User: What is the target?

Advisor: It is a glutaredoxin from Myxococcota, possibly a single domain of the full protein. Glutaredoxins are small thiol-disulfide redox proteins.

User: The binder is an antibody Fv, with heavy chain HC and light chain LC.

Target sequence: MKLALYKYDTCGYCARVLRTIRSMGLEDRIELRDVLRDPARREELFEARGRGTVPVLRIEDDAGAVRWMGESRDIVTWLETTFG

Starting Fv: VH: QVQLQQSDAELVKPGASVKISCKASGYTYTNIAMHWVKQKPEQGLEWIGYIQISYGNTKYNEKFKGKATLTADKSSSTAYMQLNSLTSEDSAVYFCKMGMKDYWGQGTTLTVSS VL: DIVMTQSQKFMSTSLGNRVSVTCKASQNVIGWLAWFQQKPGQSPKTLIYSATTRQSGVPDRFTGSGSGTDFTLTINNVQSEDLAEYFCQQQYSVPLTFGGGTKLEIK

In silico complex, binder last:
């Protein structure tokens, strides 16, 4: 399972998810993708989600199926349920 | 080369429904959000909503909830927009578009006439 | 809803001049801003996305600038084919609202 979080440095909702990642020790499990510094990450987010709103967790399972999860509360809940 | 082909122009009576299609081809992405945009003559552009073709997830502009219903057929890479309870205010050109780079369909003209 | 305002509905210029089309958002859209060109009878065409990134095939005389709430499309060395209407759109938060448009006329 491959995980990526779309974020930017000054995003308050992103900070909530990042605190959860740190508290659960998941830093090595979740790739960070900065949508302000990396135009390619910006483009792929919009193409998949239809909007630029972050945070978004990209979840790729072992079969290669991809899920895009928005809303910081939902992401936090998913992380706690999946790895807790 | 990405191409978006929309269905032909429609002339319909008030109170009817219409279903406009948008077929995507020539793209390299498997997960596509297809957007719909309304343009009335001499007026600006209005965002209606999008559908993620692979998963069927939708978001609507609240103004168009109840008016527009977005669906998709993943196997044919086709998005659909159904417009219900048509009035003259629904007469417009409707565009589909894809992605941030905005590949636009050619537009479908809807005329609602008594 | 985030209101996008293009304060000038019409602009008039001469060939070779520089023009600036402005767009203001009622809320911070960061850099999620696109500019479209629409010629009569045609679909809109993307000029700029992500506030500053030029779409492939768009001449470098078109530049986008700004962030947050204030954005500008600058057309340097205006050509006759630039006669069109120009729209901004924020792409940050649904509904993805457009500006009212700015029609560019060439004397």
């Amino acid at each position: 399972m491959k995980l990526a979080l779309y974020k930017y440095d000054t995003c308050g909702y992103c900070a909530r998810v990042l605190r959860t990642i740190r508290s659960m020790g998941l830093e090595d499990r979740i790739e960070l993708r900065d949508v302000l510094r990396d135009p390619a990450r910006r483009e792929e987010l919009f193409e998949a989600r239809g909007r630029g709103t972050v945070p978004v967790l990209r979840i790729e399972d072992d079969a290669g199926a991809v899920r895009w999860m928005g809303e910081s509360r939902d992401i936090v809940t998913w992380l706690e349920t999946t790895f807790g | 080369q990405v191409q978006l082909q929309q269905s032909d122009a429609e002339l319909v009576k008030p109170g009817a429904s219409v279903k406009i299609s948008c077929k995507a081809s020539g793209y390299t992405y498997t997960n596509i959000a297809m957007h719909w945009v309304k343009q009335k003559p001499e007026q600006g552009l209005e965002w209606i909503g999008y559908i993620q073709i692979s998963y069927g997830n939708t978001k609507y502009n609240e103004k168009f909830k109840g008016k527009a219903t977005l669906t998709a057929d993943k196997s044919s890479s086709t998005a659909y927009m159904q417009l219900n309870s048509l009035t003259s205010e629904d007469s417009a050109v409707y565009f589909c578009k894809m992605g941030m780079k905005d590949y636009w369909g050619q537009g479908t003209t809807l005329t609602v006439s008594s | 809803d985030i209101v996008m305002t293009q304060s000038q509905k019409f602009m008039s210029t001469s060939l070779g001049n520089r023009v600036s089309v402005t767009c203001k958002a009622s809320q911070n859209v960061i850099g999620w801003l696109a500019w479209f060109q629409q010629k009569p009878g045609q679909s809109p065409k993307t000029l700029i996305y992500s506030a500053t990134t030029r779409q492939s095939g768009v001449p470098d005389r078109f530049t986008g600038s700004g962030s947050g709430t204030d954005f500008t499309l600058t057309i340097n060395n205006v050509q006759s084919e630039d006669l069109a209407e120009y729209f901004c759109q924020q792409q940050y938060s649904v509904p993805l609202t457009f500006g009212g448009g700015t029609k560019l006329e060439i004397k």

Where does it sit?

Advisor: It covers a helical stretch of the target from R42 to R49 and the following loop, G50 to V54. Target Y8, V35 and L36 lie at one edge, with strand residues V66 and W68 at another. Numbering runs sequentially along each chain rather than following an antibody scheme. Every structure and binding outcome here is computed, not measured.

User: The starting design is our first reference. Round 1 is LC G31L in CDR-L1, where the glycine makes no lasting contact. Would swapping the reference for this variant improve our hit?

Advisor: Yes, an improvement is predicted, and it becomes the reference. The leucine rests against target L36, probably burying a hydrophobic surface that glycine cannot reach.

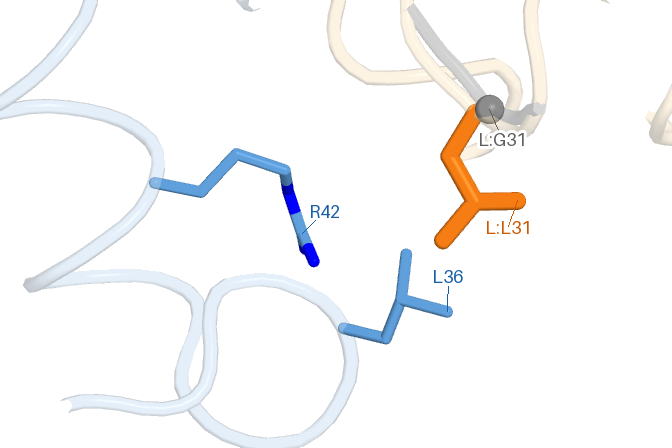
LC G31L near target L36 and R42, with the old residue gray, the new one orange and the target blue. Here and below, any dashes link polar atoms that lie close in one sampled model; the discussion ignores those that don't recur across predictions.

User: Round 2 is LC W32F, next door. The tryptophan lies against target V35, R42, L45, F46 and G52. Can the variant out-bind the reference?

Advisor: Yes, in the predictions it can, so the mutation stays. Phenylalanine keeps all those partners except L45. LC L31 now reaches target R42 and HC H35 meets F46, although HC Y55 loses its hydrogen bond to the V66 backbone. The smaller ring may let its neighbors settle closer.

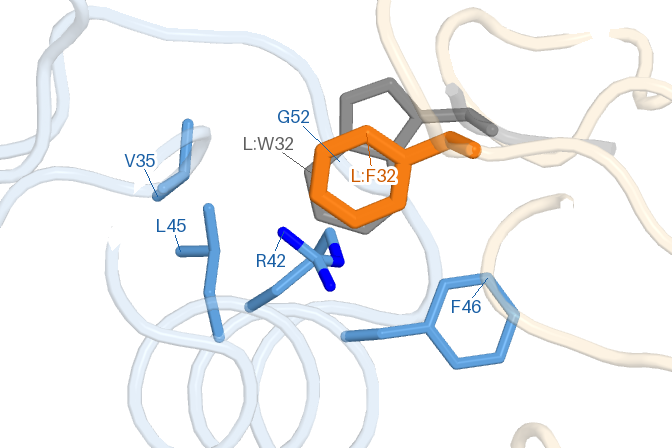
LC W32F among target V35, R42, L45, F46 and G52.

User: Round 3 is HC Q52G in CDR-H2, where glutamine hydrogen-bonds to the backbone of target A48. True or false: the variant is predicted to bind less tightly than the reference.

Advisor: True, it is predicted to bind far less tightly, and the reference stands. No reliable pose emerges. Glycine removes the hydrogen-bonding amide and may also loosen the loop.

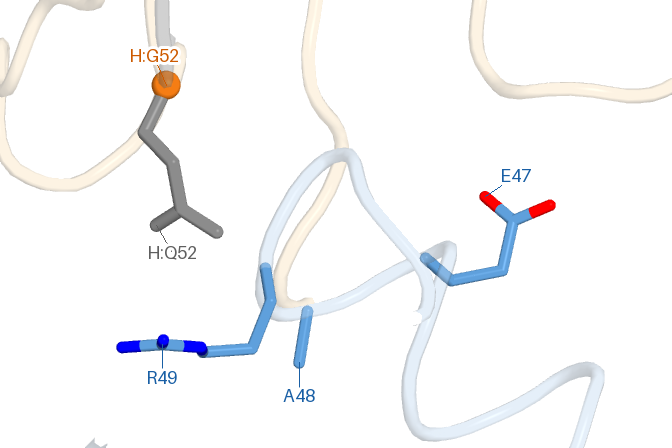
HC Q52G overlaid on the reference pose, beside target E47, A48 and R49.

User: Round 4 is HC Q52I, replacing that same partner of A48. Is weaker binding predicted?

Advisor: Yes, much weaker binding is predicted, so glutamine remains. Isoleucine leans on target R49 but cannot make the hydrogen bond. Since both replacements lack it, this position probably needs the polar contact more than bulk.

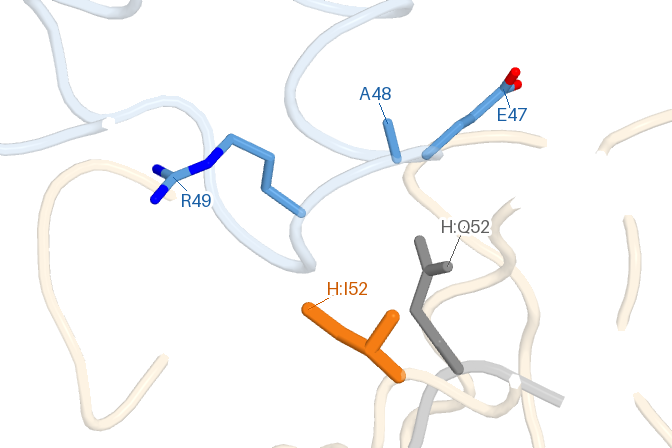
HC Q52I beside target E47, A48 and R49.

User: Round 5 is HC N31I in CDR-H1. The asparagine only grazes target E47, A48 and W68. Does this push the predicted affinity up or down?

Advisor: Neither direction, the predictions suggest, and the reference is unchanged. Isoleucine merely brushes E47 and A48, so the position seems too peripheral for the swap to matter.

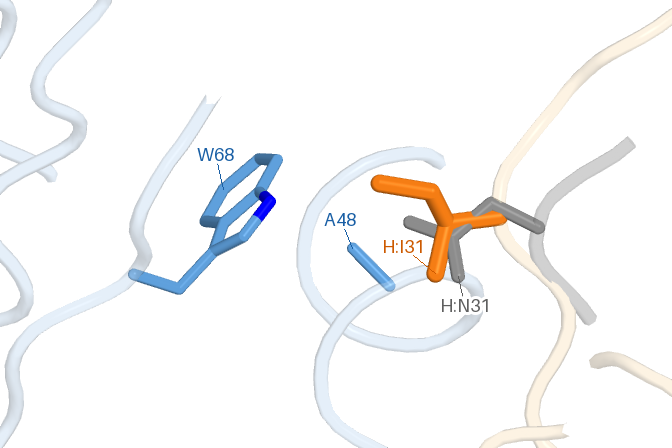
HC N31I near target A48 and W68.

User: Round 6 is HC A33G, also in CDR-H1, where alanine lightly touches target E47 and G50. Would adopting it improve our hit?

Advisor: No, a large setback is predicted, and alanine stays. The variant has no dependable pose. Such light contacts hardly explain that, but this residue's backbone bonds to the E47 backbone in the starting design, and glycine's flexibility may unsettle that part of the loop.

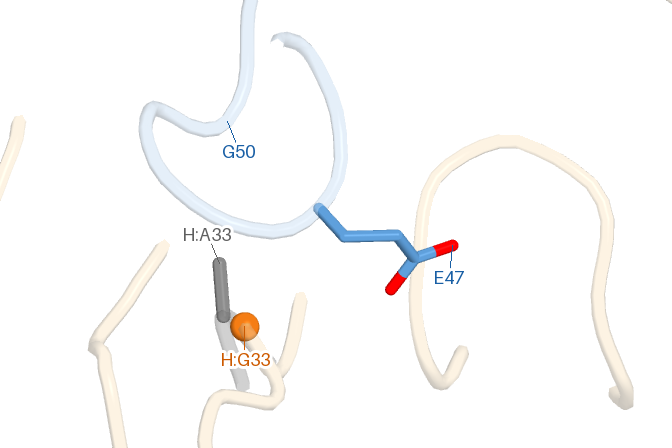
HC A33G overlaid on the reference pose, near target E47 and G50.

User: Round 7 is LC S50D in CDR-L2. The serine hydrogen-bonds to target R42. Can this variant out-bind the reference?

Advisor: No, it is predicted to fall far short and is dropped. No convincing pose is found. Aspartate might seem a natural partner for arginine, but target E43 is adjacent and may repel it.

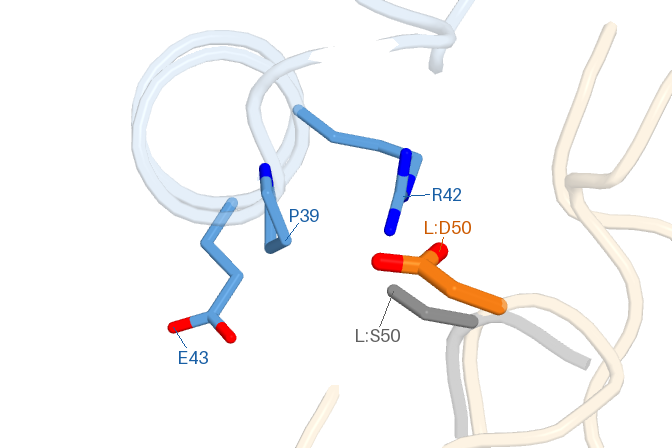
LC S50D overlaid on the reference pose, near target P39, R42 and E43.

User: Round 8 is HC M100T in CDR-H3, where methionine presses against target E43 and F46. True or false: the variant is expected to bind less tightly.

Advisor: True, the modelled binding is weaker, so the reference holds. Threonine hydrogen-bonds to target E47 through both side chain and backbone, in a shifted pose. Those bonds apparently do not make up for the lost nonpolar contact with F46.

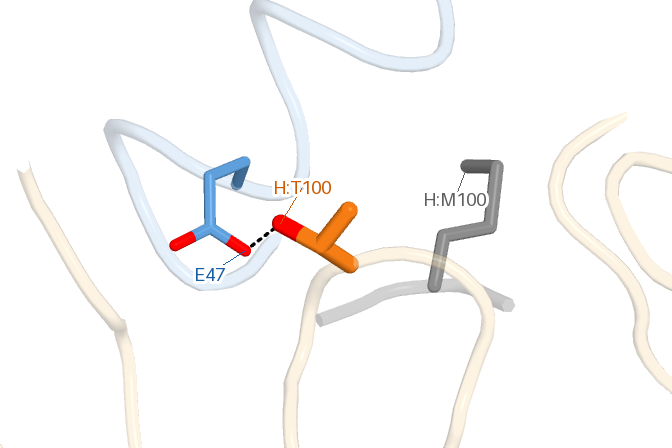
HC M100T near target E47, with the reference overlaid on the new pose.

User: Round 9 pairs HC Y50W with HC K59Q in CDR-H2. The tyrosine lies against target R49 and G50 and hydrogen-bonds to R51 and the R49 backbone. The lysine sits near the like-charged R51. Would one anticipate a drop in predicted binding?

Advisor: Yes, weaker binding is predicted, and neither is kept. Tryptophan contacts target F46 instead, glutamine skims F46 and G50, and HC Q52 loses its bond to A48. The lost hydrogen bonds may outweigh any relief from charge repulsion, though the two mutations cannot be judged separately.

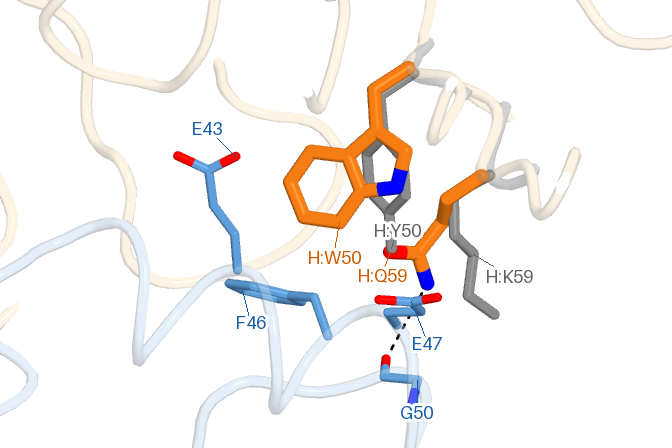
HC Y50W and K59Q near target E43, F46, E47 and G50, with the reference overlaid on the new pose.

User: Round 10 combines HC M100A with LC Q91Y in CDR-L3. The methionine touches target E43 and F46. The glutamine touches F46 and makes a backbone-to-backbone bond with G52. Does the computed affinity go up or down?

Advisor: Up, according to the predictions, and both enter the reference. Alanine still touches F46. Tyrosine keeps the G52 bond, lies against E43 and F46, and hydrogen-bonds to E43. LC S50 also gains a bond to E43, and HC Y55 recovers its bond to V66. Meanwhile, HC K101 loses its salt bridge to E43, and LC Y92 loses one backbone bond to T53. Alanine may make room for the ring, but neither mutation can be credited alone.

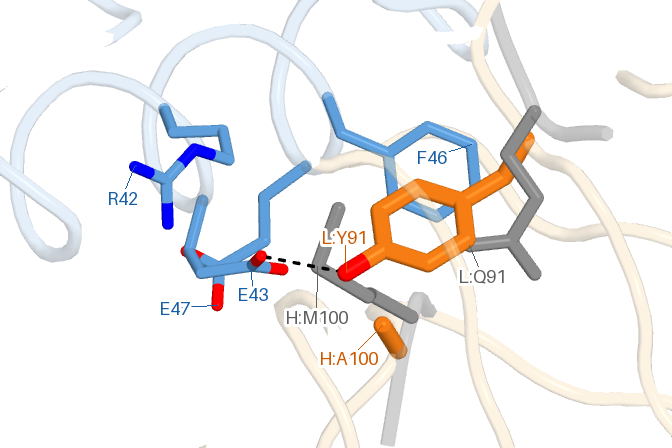
LC Q91Y and HC M100A around target R42, E43, F46 and E47.

User: Round 11 is HC K101N in CDR-H3. The lysine now makes only glancing contact with target E47. Would this swap improve our hit?

Advisor: No, it is a large predicted setback, and lysine stays. No trustworthy pose results. The direct contacts do not explain this, although the positive charge may help offset target E43 and E47 and the neighboring HC D102.

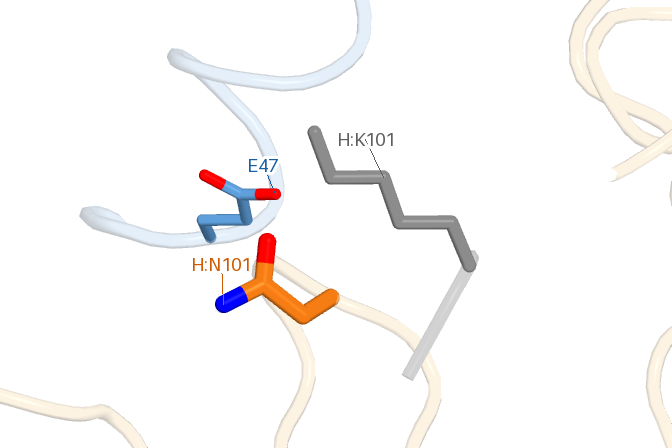
HC K101N overlaid on the reference pose, near target E47.

User: Round 12 is HC A100W, where alanine rests on target F46. Can it out-bind the reference?

Advisor: No, its computed binding falls far short, so alanine is retained. The variant finds no credible pose. With LC Y91 also against F46, there is probably too little space for tryptophan.

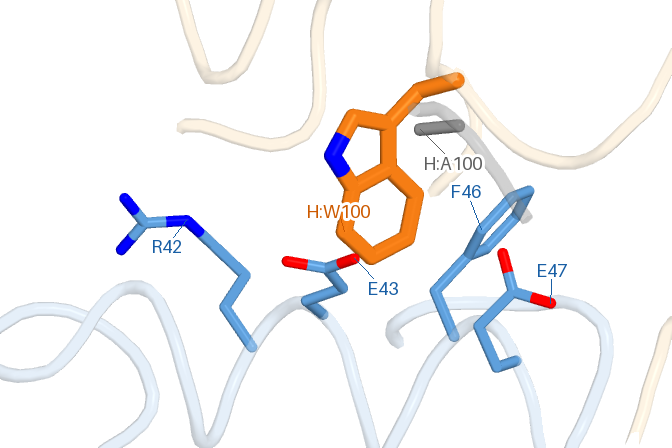
HC A100W near target R42, E43, F46 and E47.

User: Round 13 is LC I30L in CDR-L1. The isoleucine contacts target Y8 and L36. True or false: the variant is expected to bind less tightly.

Advisor: False; it is predicted to bind more tightly and becomes the reference. Leucine touches the same two residues, so the contacts alone do not explain the gain. Its branch point, farther from the backbone, may fit this hydrophobic patch better.

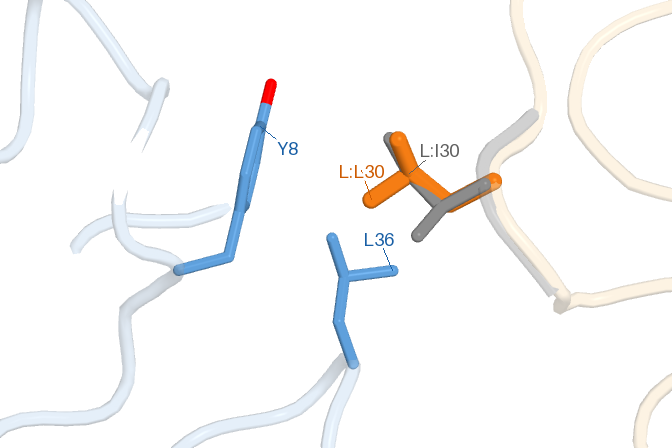
LC I30L against target Y8 and L36.

User: Round 14 is LC Y92L in CDR-L3. The tyrosine lies along target G52 and T53, with backbone-to-backbone bonds to both. Would one anticipate the modelled binding to weaken?

Advisor: No, comparable binding is predicted, and the reference keeps tyrosine. Leucine preserves the packing and both bonds, suggesting that the backbone matters more here than the aromatic ring.

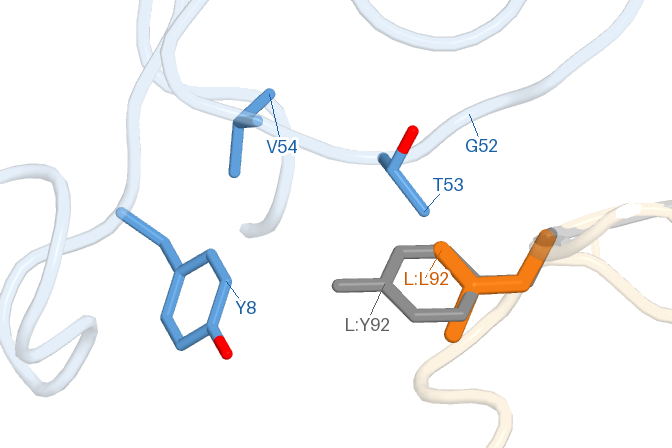
LC Y92L beside target Y8, G52, T53 and V54.

User: Round 15 combines LC Y92L with LC Q55N in CDR-L2. The tyrosine has those same G52 and T53 contacts, while the glutamine has no stable target partner. Is the predicted affinity pushed up or down?

Advisor: Neither way, as modelled, so neither is adopted. Leucine again keeps the loop contacts, and asparagine finds no partner either. Given the previous round, shortening LC Q55 looks neutral.

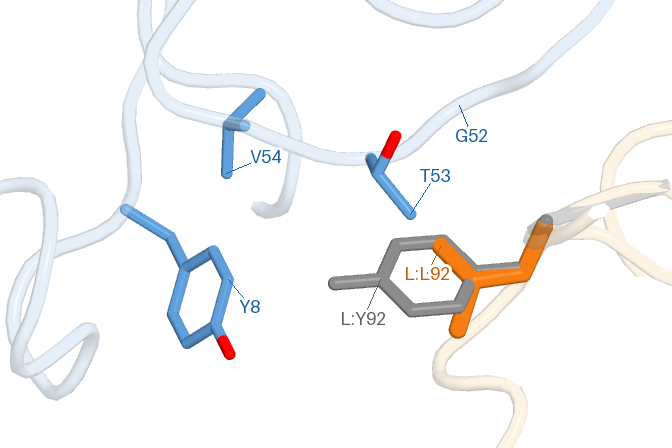
LC Y92L from this pair, beside target Y8, G52, T53 and V54.

User: Round 16 pairs HC H35F in CDR-H1 with LC L30V. The histidine touches target F46 and G50, and the leucine touches Y8 and L36. Would switching improve our hit?

Advisor: No, a major setback is predicted, and both are discarded. Each new residue keeps its predecessor's partners, and LC Y92 gains a backbone bond to T53. However, HC A33, Q52 and Y55 lose their bonds to the backbones of target E47, A48 and V66. Phenylalanine may displace the HC loops, or valine may fill its patch poorly; the pair leaves this unresolved.

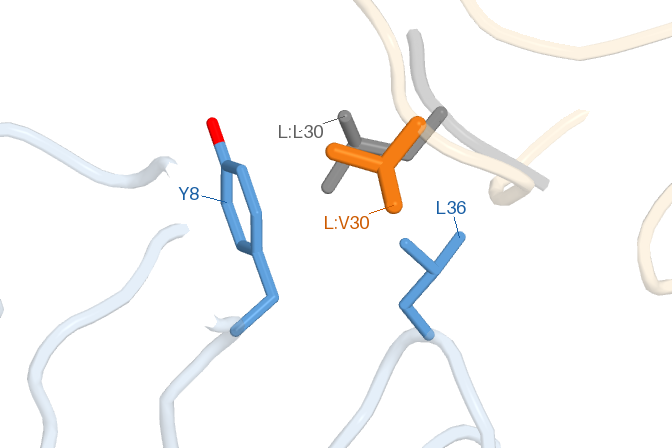
LC L30V near target Y8 and L36.

User: Round 17 combines HC I32K in CDR-H1 with LC Y92S. The isoleucine rests against target E47, and the tyrosine packs along and backbone-bonds to G52 and T53. Can this variant out-bind the reference?

Advisor: No, it is predicted to fall far short, and the reference stays. Its pose cannot be placed with confidence. Lysine may disrupt the packing despite complementing E47's charge, or serine may be too small to support the loop contact. Either or both could be responsible.

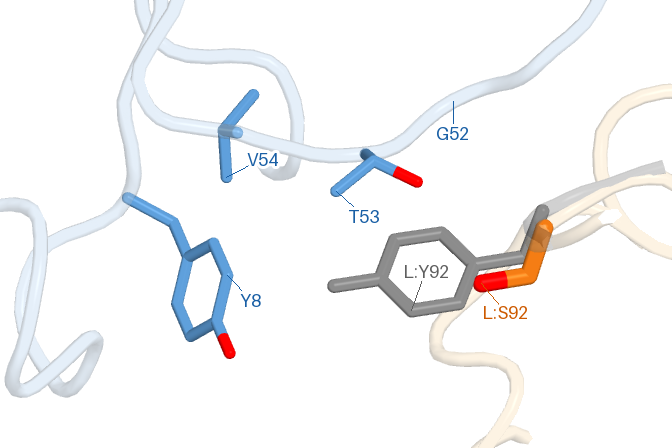
LC Y92S overlaid on the reference pose, beside target Y8, G52, T53 and V54.

User: Which design comes out best overall?

Advisor: The round 13 design, carrying LC I30L, G31L, W32F and Q91Y with HC M100A. It is predicted to bind far better than the start, and its modelled interface is confident.

Its sequence is: VH: QVQLQQSDAELVKPGASVKISCKASGYTYTNIAMHWVKQKPEQGLEWIGYIQISYGNTKYNEKFKGKATLTADKSSSTAYMQLNSLTSEDSAVYFCKMGAKDYWGQGTTLTVSS VL: DIVMTQSQKFMSTSLGNRVSVTCKASQNVLLFLAWFQQKPGQSPKTLIYSATTRQSGVPDRFTGSGSGTDFTLTINNVQSEDLAEYFCQQYYSVPLTFGGGTKLEIK

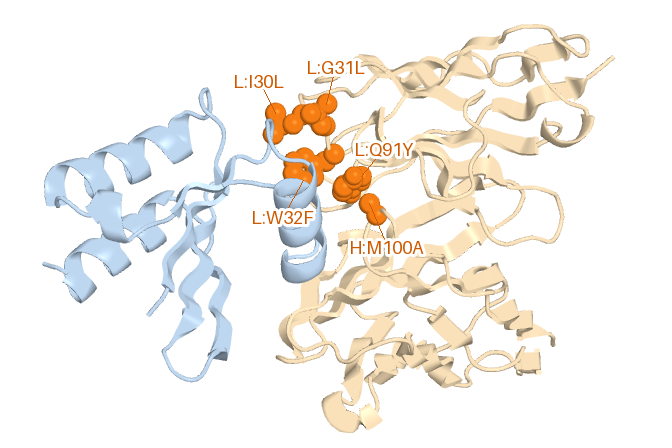
The final complex, with the target pale blue, the binder pale orange and the changed side chains as orange spheres.

User: What does this target want from a binder?

Advisor: The predictions favor hydrophobic cover over target Y8, V35 and L36, supplied by leucines at LC 30 and 31 and phenylalanine at LC 32. At the center, target F46 is surrounded by HC H35, HC A100, LC Y91 and LC L96, with the small alanine and large tyrosine favored as a pair. Target R42 and E43 suit neutral hydroxyl partners: LC S50 bonds to both, and LC Y91 to E43.

The target's exposed backbone also carries the modelled interface. HC A33, Q52, Y50 and Y55 bond to E47, A48, R49 and V66 respectively, while LC 91 and 92 pair with the G52–T53 loop. LC 92 accepts tyrosine or leucine, and HC 31 and LC 55 tolerate the swaps tried.

The predictions argue against aspartate at LC 50, glycine at HC 33, threonine or tryptophan at HC 100, and giving up either the amide of HC Q52 or the lysine at HC 101.